# A helical minibinder for a DUF5082 domain-containing protein

This site asks a binder to cover a long helical surface on which hydrocarbon and aromatic side chains lie among charged ones. Burying the former is generally favorable, whereas taking the latter out of water is costly unless they find partners. The target is a DUF5082 domain-containing protein from Bacillaceae, possibly a single domain of it, and the binder has 65 residues and two helices. All structures and outcomes here come from computation, not experiment.

Target sequence: MSYSDMLDRIHAAISSQSADLEEKISRLKRAKSKIETEQNTSLEEIKQIKKPELDASWKGNRSEKFNEARDDAYNEMENIITDDYEGYKARIQSKIVMLEIEQGALSAARGLAHTADQLLSKGEEALEELGSTISDLKRRLF

Starting binder: MKRIRKLLKALEILEMVVAEEEVEKGDDDDPDGKKLRKFLAAMKKILERVIRFSKVSADDLEDDL

Predicted starting complex, target first:
């Protein structure tokens, strides 16, 4: 396989991996935004729920059991929508950051591939440097 | 998952309280039973959304991990 053929494959890999990263990041950003929207909607709905108070006819064990269950249901729902949703958003954000770091690495590989294009055009006097550059690009991409 | 389990337990207890109240008072007008059913309906609406969302979010994250 010629250096020209290898460089064509390198450019194709960079394009393919770049498109894949952009799509993954776009999906994750949309997911985070959807979580924020659902969280805000659910928090407003919770604020409008009035916790029922029972009159004296509900005295004793049933009243105590009811009060505890009412508070537990309300508090656990609120904590899911706040704490758990914040956790989901944080996990998504961490993945976005990791993928953005990969984008930076791919940008560096693109610059190196451009250098290899120039070395290829110089012909025989640049073959050793071209081979070394292509070897480096293969390690980065494959 | 721990929070959802505790939430489901709490809602189950409230459903039992509503059922016991209906037996004691029958079908007559019961303002406190009405308040309970209203609270339960509102909580169940939000719970259905939370459960649907939790399943979708886990699948999305798993595919990307």
């Amino acid at each position: 396989m010629s250096y020209s053929d290898m460089l064509d494959r390198i450019h194709a890999a960079i394009s393919s991996q770049s498109a894949d990263l952009e799509e993954k990041i776009s999906r994750l950003k949309r997911a985070k935004s959807k979580i924020e929207t659902e969280q805000n909607t659910s928090l407003e709905e919770i604020k409008q729920i009035k916790k029922p108070e029972l009159d004296a006819s509900w005295k004793g064990n049933r009243s105590e059991k009811f009060n505890e269950a009412r508070d537990d249901a309300y508090n656990e729902m609120e904590n899911i929508i706040t704490d758990d949703y914040e956790g989901y958003k944080a996990r998504i954000q961490s993945k976005i950051v990791m993928l953005e770091i990969e984008q930076g690495a791919l940008s560096a590989a693109r610059g190196l591939a451009h250098t290899a294009d120039q070395l290829l055009s110089k012909g025989e006097e640049a073959l050793e440097e071209l081979g070394s550059t292509i070897s480096d690009l293969k390690r980065r991409l494959f | 998952m721990k929070r959802i389990r505790k939430l489901l337990k709490a809602l189950e207890i409230l459903e039992m309280v509503v059922a016991e109240e209906e037996v004691e008072k029958g079908d007559d007008d019961d303002p406190d039973g009405k308040k309970l059913r209203k609270f339960l309906a509102a909580m169940k609406k939000i719970l259905e959304r939370v459960i649907r969302f939790s399943k979708v979010s886990a699948d999305d994250l798993e595919d990307d991990l």

Replacements are always in the binder, and residues with three-letter names belong to the target unless stated otherwise. Each design is made from, and compared with, the best design so far.

## The central face and its borders

As far as predicted binding goes, L7R with K45A and R49Y is severely detrimental. The model cannot place this binder reliably, so its new contacts are unknown. Losing the binder's Leu7 against Ala73 and Met77, or its Arg49 salt bridges to Glu38 and Glu45, could be responsible. Position 45 only grazed the target.

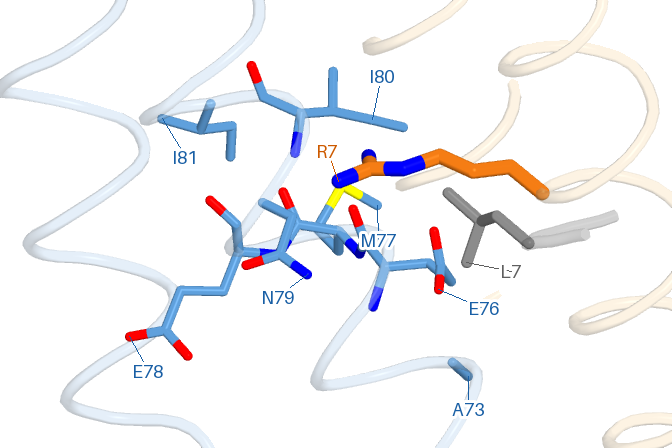
L7R overlaid on the earlier pose near target Ala73, Met77 and Ile80, with the old side chain gray, the new one orange and target residues blue. Only one of the repeated predictions is pictured each time, with dashes for its possible hydrogen bonds; the description keeps to bonds found in a majority of the models.

The I4F/L61K variant is predicted to bind far less avidly than the best design so far. Again no dependable pose emerges. The binder's Ile4 only brushed Ile80, while its Leu61 rested on Ile92. Added bulk at the first site or charge at the second may interfere.

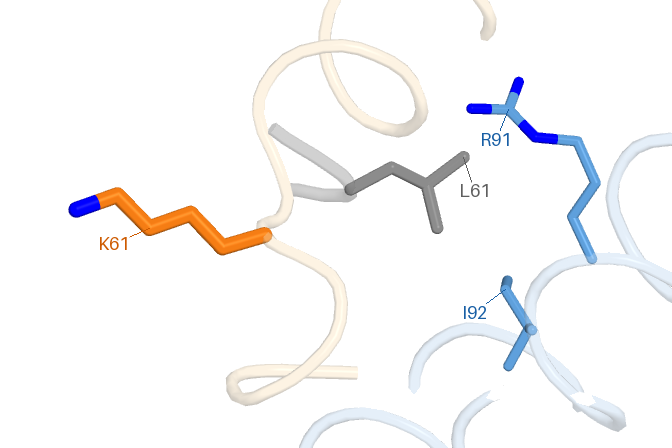
L61K overlaid on the earlier pose, beside target Arg91 and Ile92.

E21W with F39L is predicted to bind much more loosely. Tryptophan keeps contact with Trp58 but cannot form glutamate's salt bridge to Arg62. The binder's Phe39 spanned Ile49, Lys51, Pro52, Arg70 and Tyr74, whereas leucine reaches only Pro52 and Phe66. Either loss could matter.

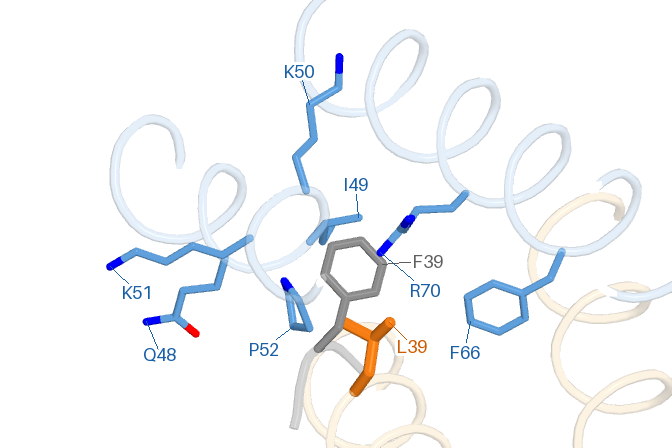
F39L among target Ile49, Pro52, Phe66 and Arg70.

## The Asp83 patch and the Trp58 loop

For predicted binding, R3Q with S57Y is neutral. Glutamine stays against Ile80 but gives up arginine's salt bridges to Asp83 and Asp84, while tyrosine reaches Ile35 from a previously idle position. The changes may offset each other, or both may be minor.

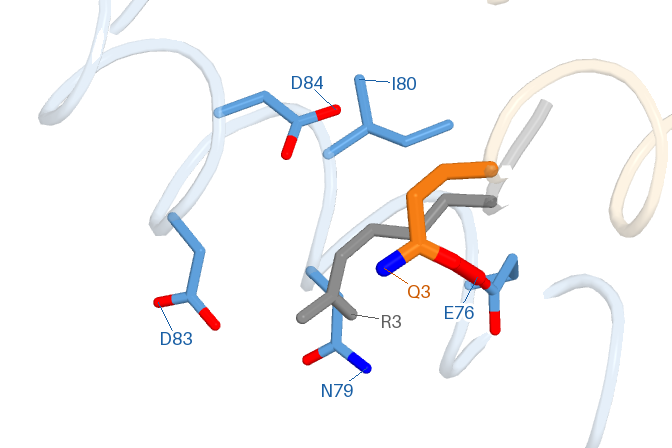
R3Q near target Ile80, Asp83 and Asp84.

The V18I/L36A variant is expected to bind more avidly, and becomes the best design so far. Isoleucine reaches Phe66, which valine did not steadily touch. Alanine retains leucine's contact with Phe66 and adds Trp58. A smaller side chain plausibly lets the binder settle against these rings, although the two replacements are not tested separately.

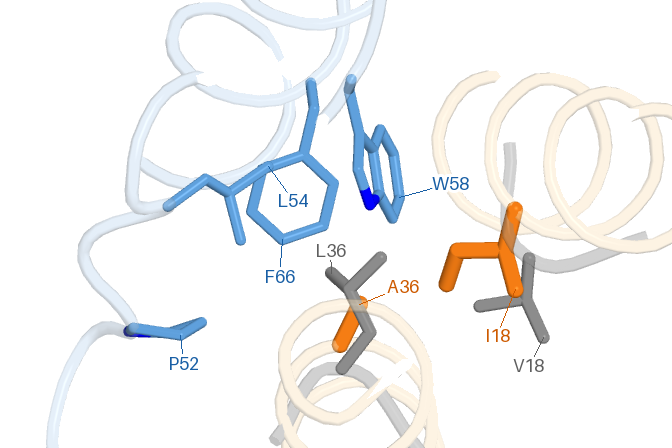
L36A and V18I beside target Trp58 and Phe66.

I4V with L7F and D32E is probably indistinguishable from the best design so far in modelled binding. Valine, like isoleucine, skims Ile80, and phenylalanine adds Glu76 to leucine's contacts. Glutamate stays near Leu54 and the like-charged Asp55, but loses Trp58 and aspartate's hydrogen bonds to the loop, which appear dispensable.

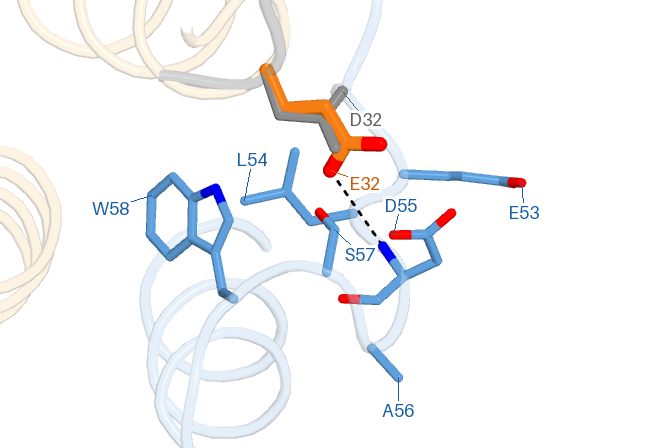
D32E beside target Leu54, Asp55 and Trp58.

E20D with L61N has a neutral effect on predicted binding. The shorter aspartate touches Arg62 without the former salt bridge, and asparagine only grazes Leu28 and Ile92, where leucine lay against Ile92. Neither original interaction seems essential.

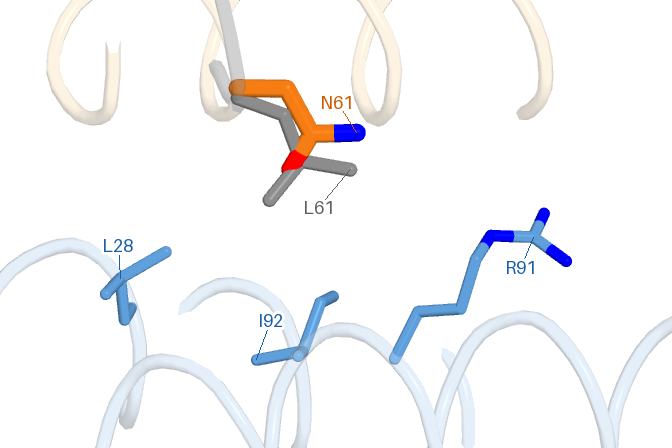
L61N near target Leu28 and Ile92.

The L7E/V50L variant is expected to bind about as well as the best design so far. Glutamate preserves the Ala73 and Met77 contacts, adds Glu76 and makes a hydrogen bond to the Met77 backbone, so position 7 need not be hydrophobic. Leucine exchanges valine's several glancing contacts for a firmer one with Tyr85.

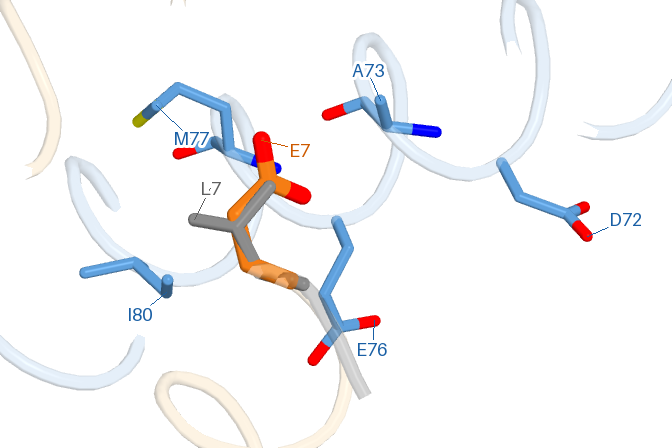
L7E beside target Ala73, Glu76 and Met77.

## The surface around Ile49 and its neighbors

R3I with M43F and F53Y is predicted to bind much more loosely. Isoleucine forfeits the salt bridges to Asp83 and Asp84. Phenylalanine adds Ile46, Ile49 and Tyr74 to methionine's contacts, while the binder's Phe39 loses Tyr74. Tyrosine leaves Ile35 and Tyr85 and forms a hydrogen bond to Glu38. Since R3Q shed the same salt bridges in a neutral design, central crowding or lost nonpolar contact at position 53 seems more likely.

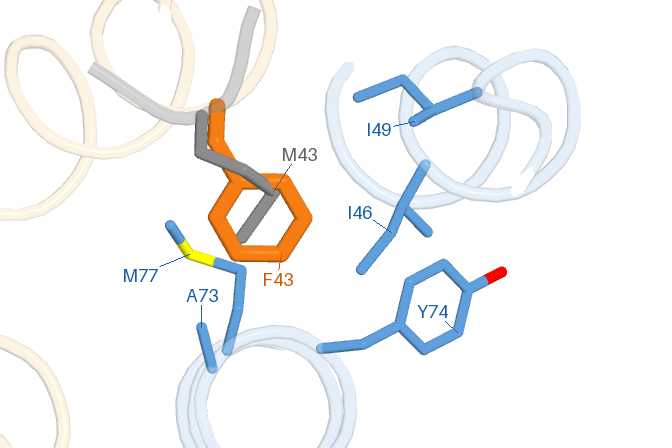
M43F among target Ile46, Ile49, Tyr74 and Met77.

For predicted binding, I4E with L14D and R49K is strongly detrimental. No trustworthy complex is obtained. The binder's Leu14 lay against Phe66, Ala69 and Arg70, and burying aspartate there is a plausible cause. Lysine retains the charge that paired with Glu38 and Glu45, though with different geometry, and position 4 had little contact to lose.

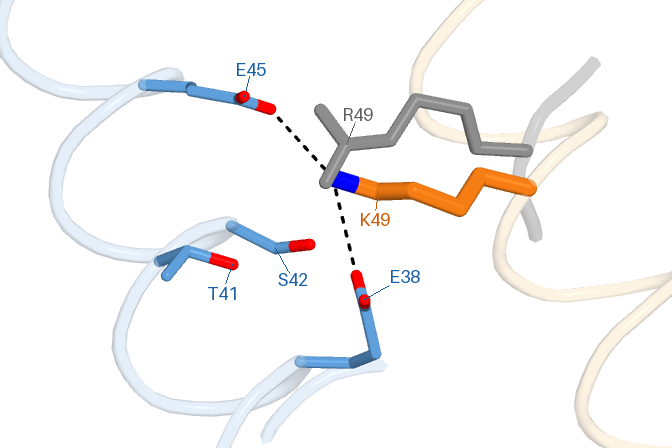
R49K near target Glu38 and Glu45.

The L11V/F39L variant is predicted to bind less avidly. Valine loses only a faint contact with Ala73. Leucine at position 39 keeps Ile49 and Arg70 and gains Phe66, but leaves Pro52 and Tyr74. This second setback involving F39L suggests that a broad ring suits the site better.

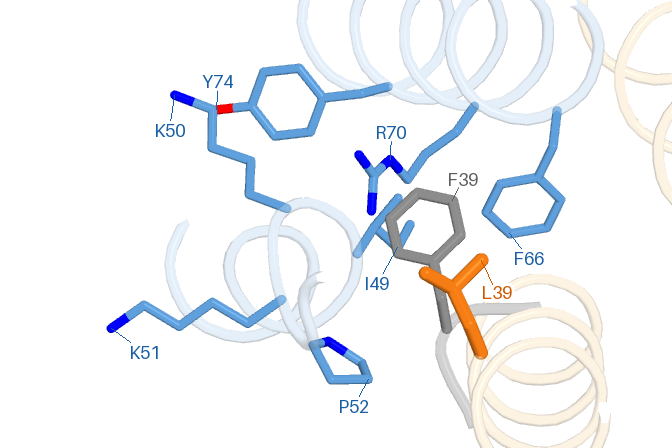
F39L among target Ile49, Pro52, Phe66 and Tyr74.

R3K with K6Y leaves modelled binding essentially unchanged. Lysine retains the salt bridge to Asp84, though not to Asp83, and makes a hydrogen bond to Asn79. Tyrosine keeps the Glu76 contact and adds a hydrogen bond to Asp72. This acidic border apparently accepts various polar partners.

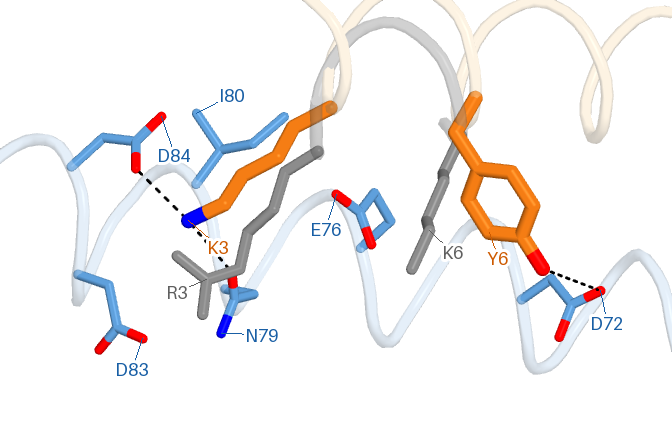
R3K and K6Y near target Asp72, Glu76, Asn79 and Asp84.

V17I with S54D is computed to be neutral for binding. Isoleucine meets the same residues as valine: Trp58, Arg62, Lys65 and Phe66. Aspartate gives the previously unengaged position 54 a hydrogen bond to Tyr88, perhaps merely replacing bonds to water.

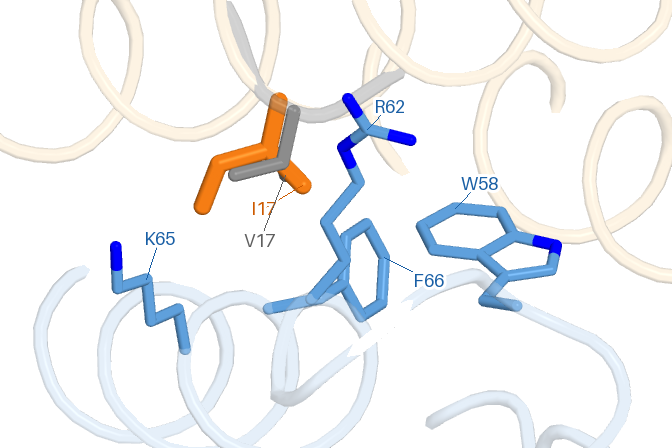
V17I among target Trp58, Arg62, Lys65 and Phe66.

The E21W/A42F variant is expected to bind less avidly. Phenylalanine adds Glu45 to alanine's Ile49 contact. Tryptophan adds Ser57 but again sacrifices the Arg62 salt bridge, and neighboring binder residues lose their hydrogen bonds to Ser57. Both E21W designs fare poorly, which suggests a preference for glutamate without isolating it.

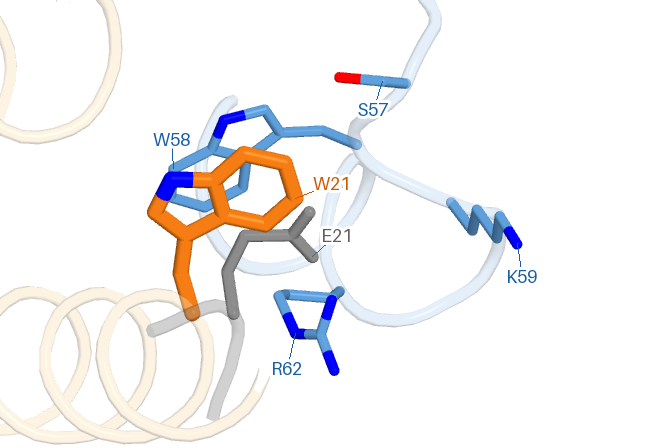
E21W beside target Ser57, Trp58 and Arg62.

## The Ile92 end, the loop and the Glu45 flank

V17L with S57V and D60L is predicted to bind more tightly, and becomes the best design so far. Leucine at position 17 keeps valine's partners except Trp58. Serine and aspartate had scarcely engaged the target; now valine meets Ile35 and Tyr88, and leucine at position 60 meets Leu28 and Ile92. Covering this nonpolar patch may explain the gain.

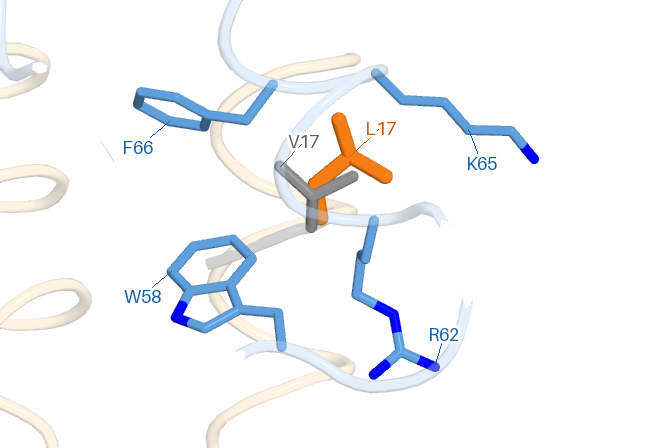
V17L near target Arg62, Lys65 and Phe66.

As far as predicted binding goes, R3N with D32E and F39D is detrimental. Asparagine replaces arginine's salt bridges with a hydrogen bond to Asp84. Glutamate keeps most loop contacts, while aspartate at position 39 makes no lasting contact at all. D32E and an uncharged position 3 each appeared in neutral designs, making the missing ring the leading suspect.

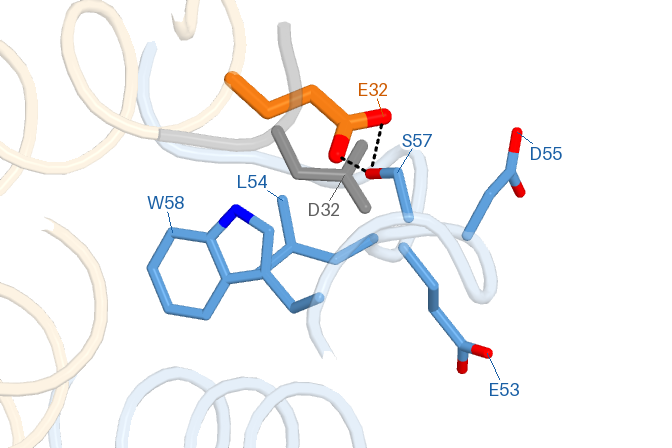
D32E beside target Leu54, Asp55, Ser57 and Trp58.

The A10L/I46L variant is predicted to bind more avidly, and becomes the best design so far. Leucine at position 10 extends alanine's Ala73 contact to Asp72. At position 46, leucine keeps Glu45 and Met77 and also reaches the target's Ser42 and Ile46. Both plausibly fill space without adding charge.

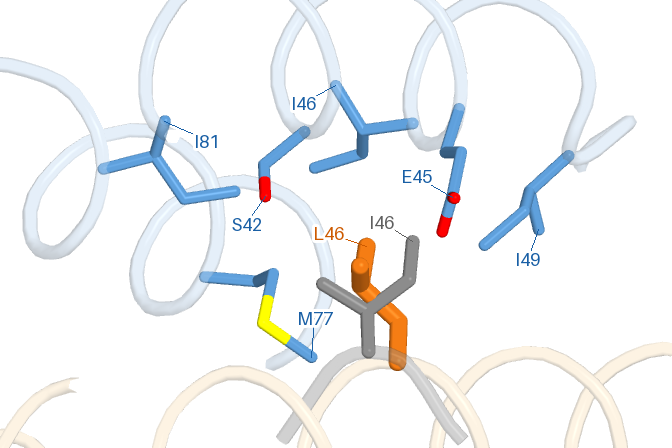
I46L among target Ser42, Glu45, Ile46 and Met77.

L7H with L46K is predicted to bind far more loosely. Histidine keeps Ile80 and makes a hydrogen bond to Asp84, but abandons Ala73, Glu76 and Met77. Lysine gains a salt bridge to Glu45 and a hydrogen bond to Ser42 while losing the target's Ile46. The new polar interactions apparently cannot repay the lost central packing.

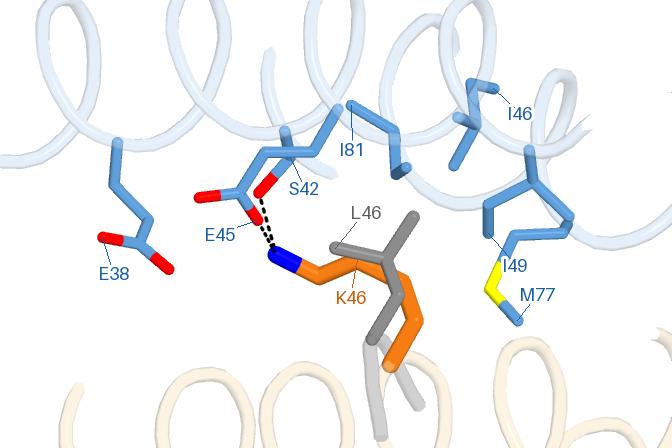
L46K near target Ser42, Glu45, Ile46 and Met77.

For modelled binding, D32T with E62D is neutral. Threonine lies against Leu54 and Trp58 as aspartate did, suggesting that no charge is needed there. Neither side chain at binder position 62 holds a contact with the target.

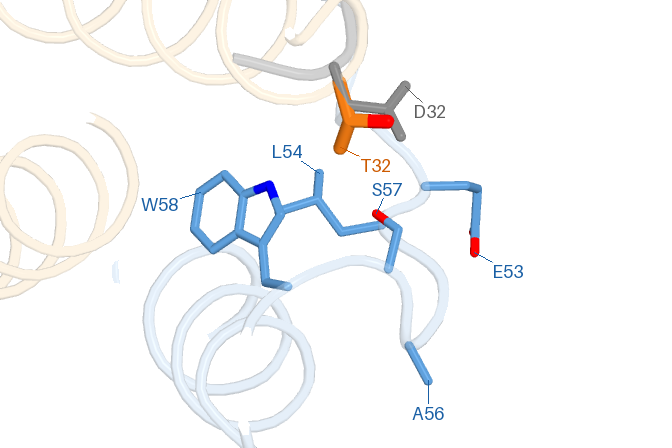
D32T beside target Leu54 and Trp58.

## The interface as a whole

The best design overall carries V18I, L36A, V17L, S57V, D60L, A10L and I46L. It is predicted to bind far better than the starting design, with a confidently modelled interface.

Final binder: MKRIRKLLKLLEILEMLIAEEEVEKGDDDDPDGKKARKFLAAMKKLLERVIRFSKVVADLLEDDL

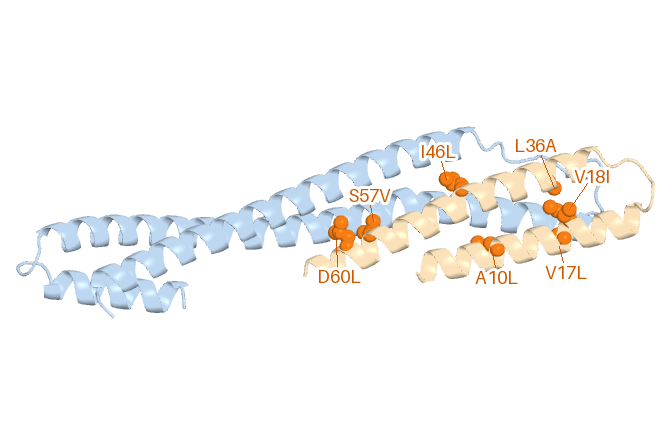
The final complex, with the target pale blue, the binder pale orange and side chains that differ from the start as orange spheres.

Because replacements came in groups, individual preferences remain inferences. The predictions favor a continuous nonpolar face on the binder: leucines at 10, 14 and 17, isoleucine at 18 and a small alanine at 36 along the surface from Ala73 to Phe66 and Trp58. Phenylalanine at 39, methionine at 43 and leucine at 46 cover the region around Ile49 and Met77. Phenylalanine at 53, valine at 57 and leucine at 60 carry the interface on to Ile35, Tyr88 and Ile92.

At the borders, the predictions favor keeping binder Glu21 opposite Arg62 and binder Arg49 opposite Glu38 and Glu45. Positions 3, 6, 20 and 32 tolerate some polar alternatives, and position 7 accepts leucine, phenylalanine or glutamate, all of which keep Ala73 and Met77 covered. They argue against removing the ring at 39, placing charge at 14 or 46, or adding aromatic bulk at 21 or 43.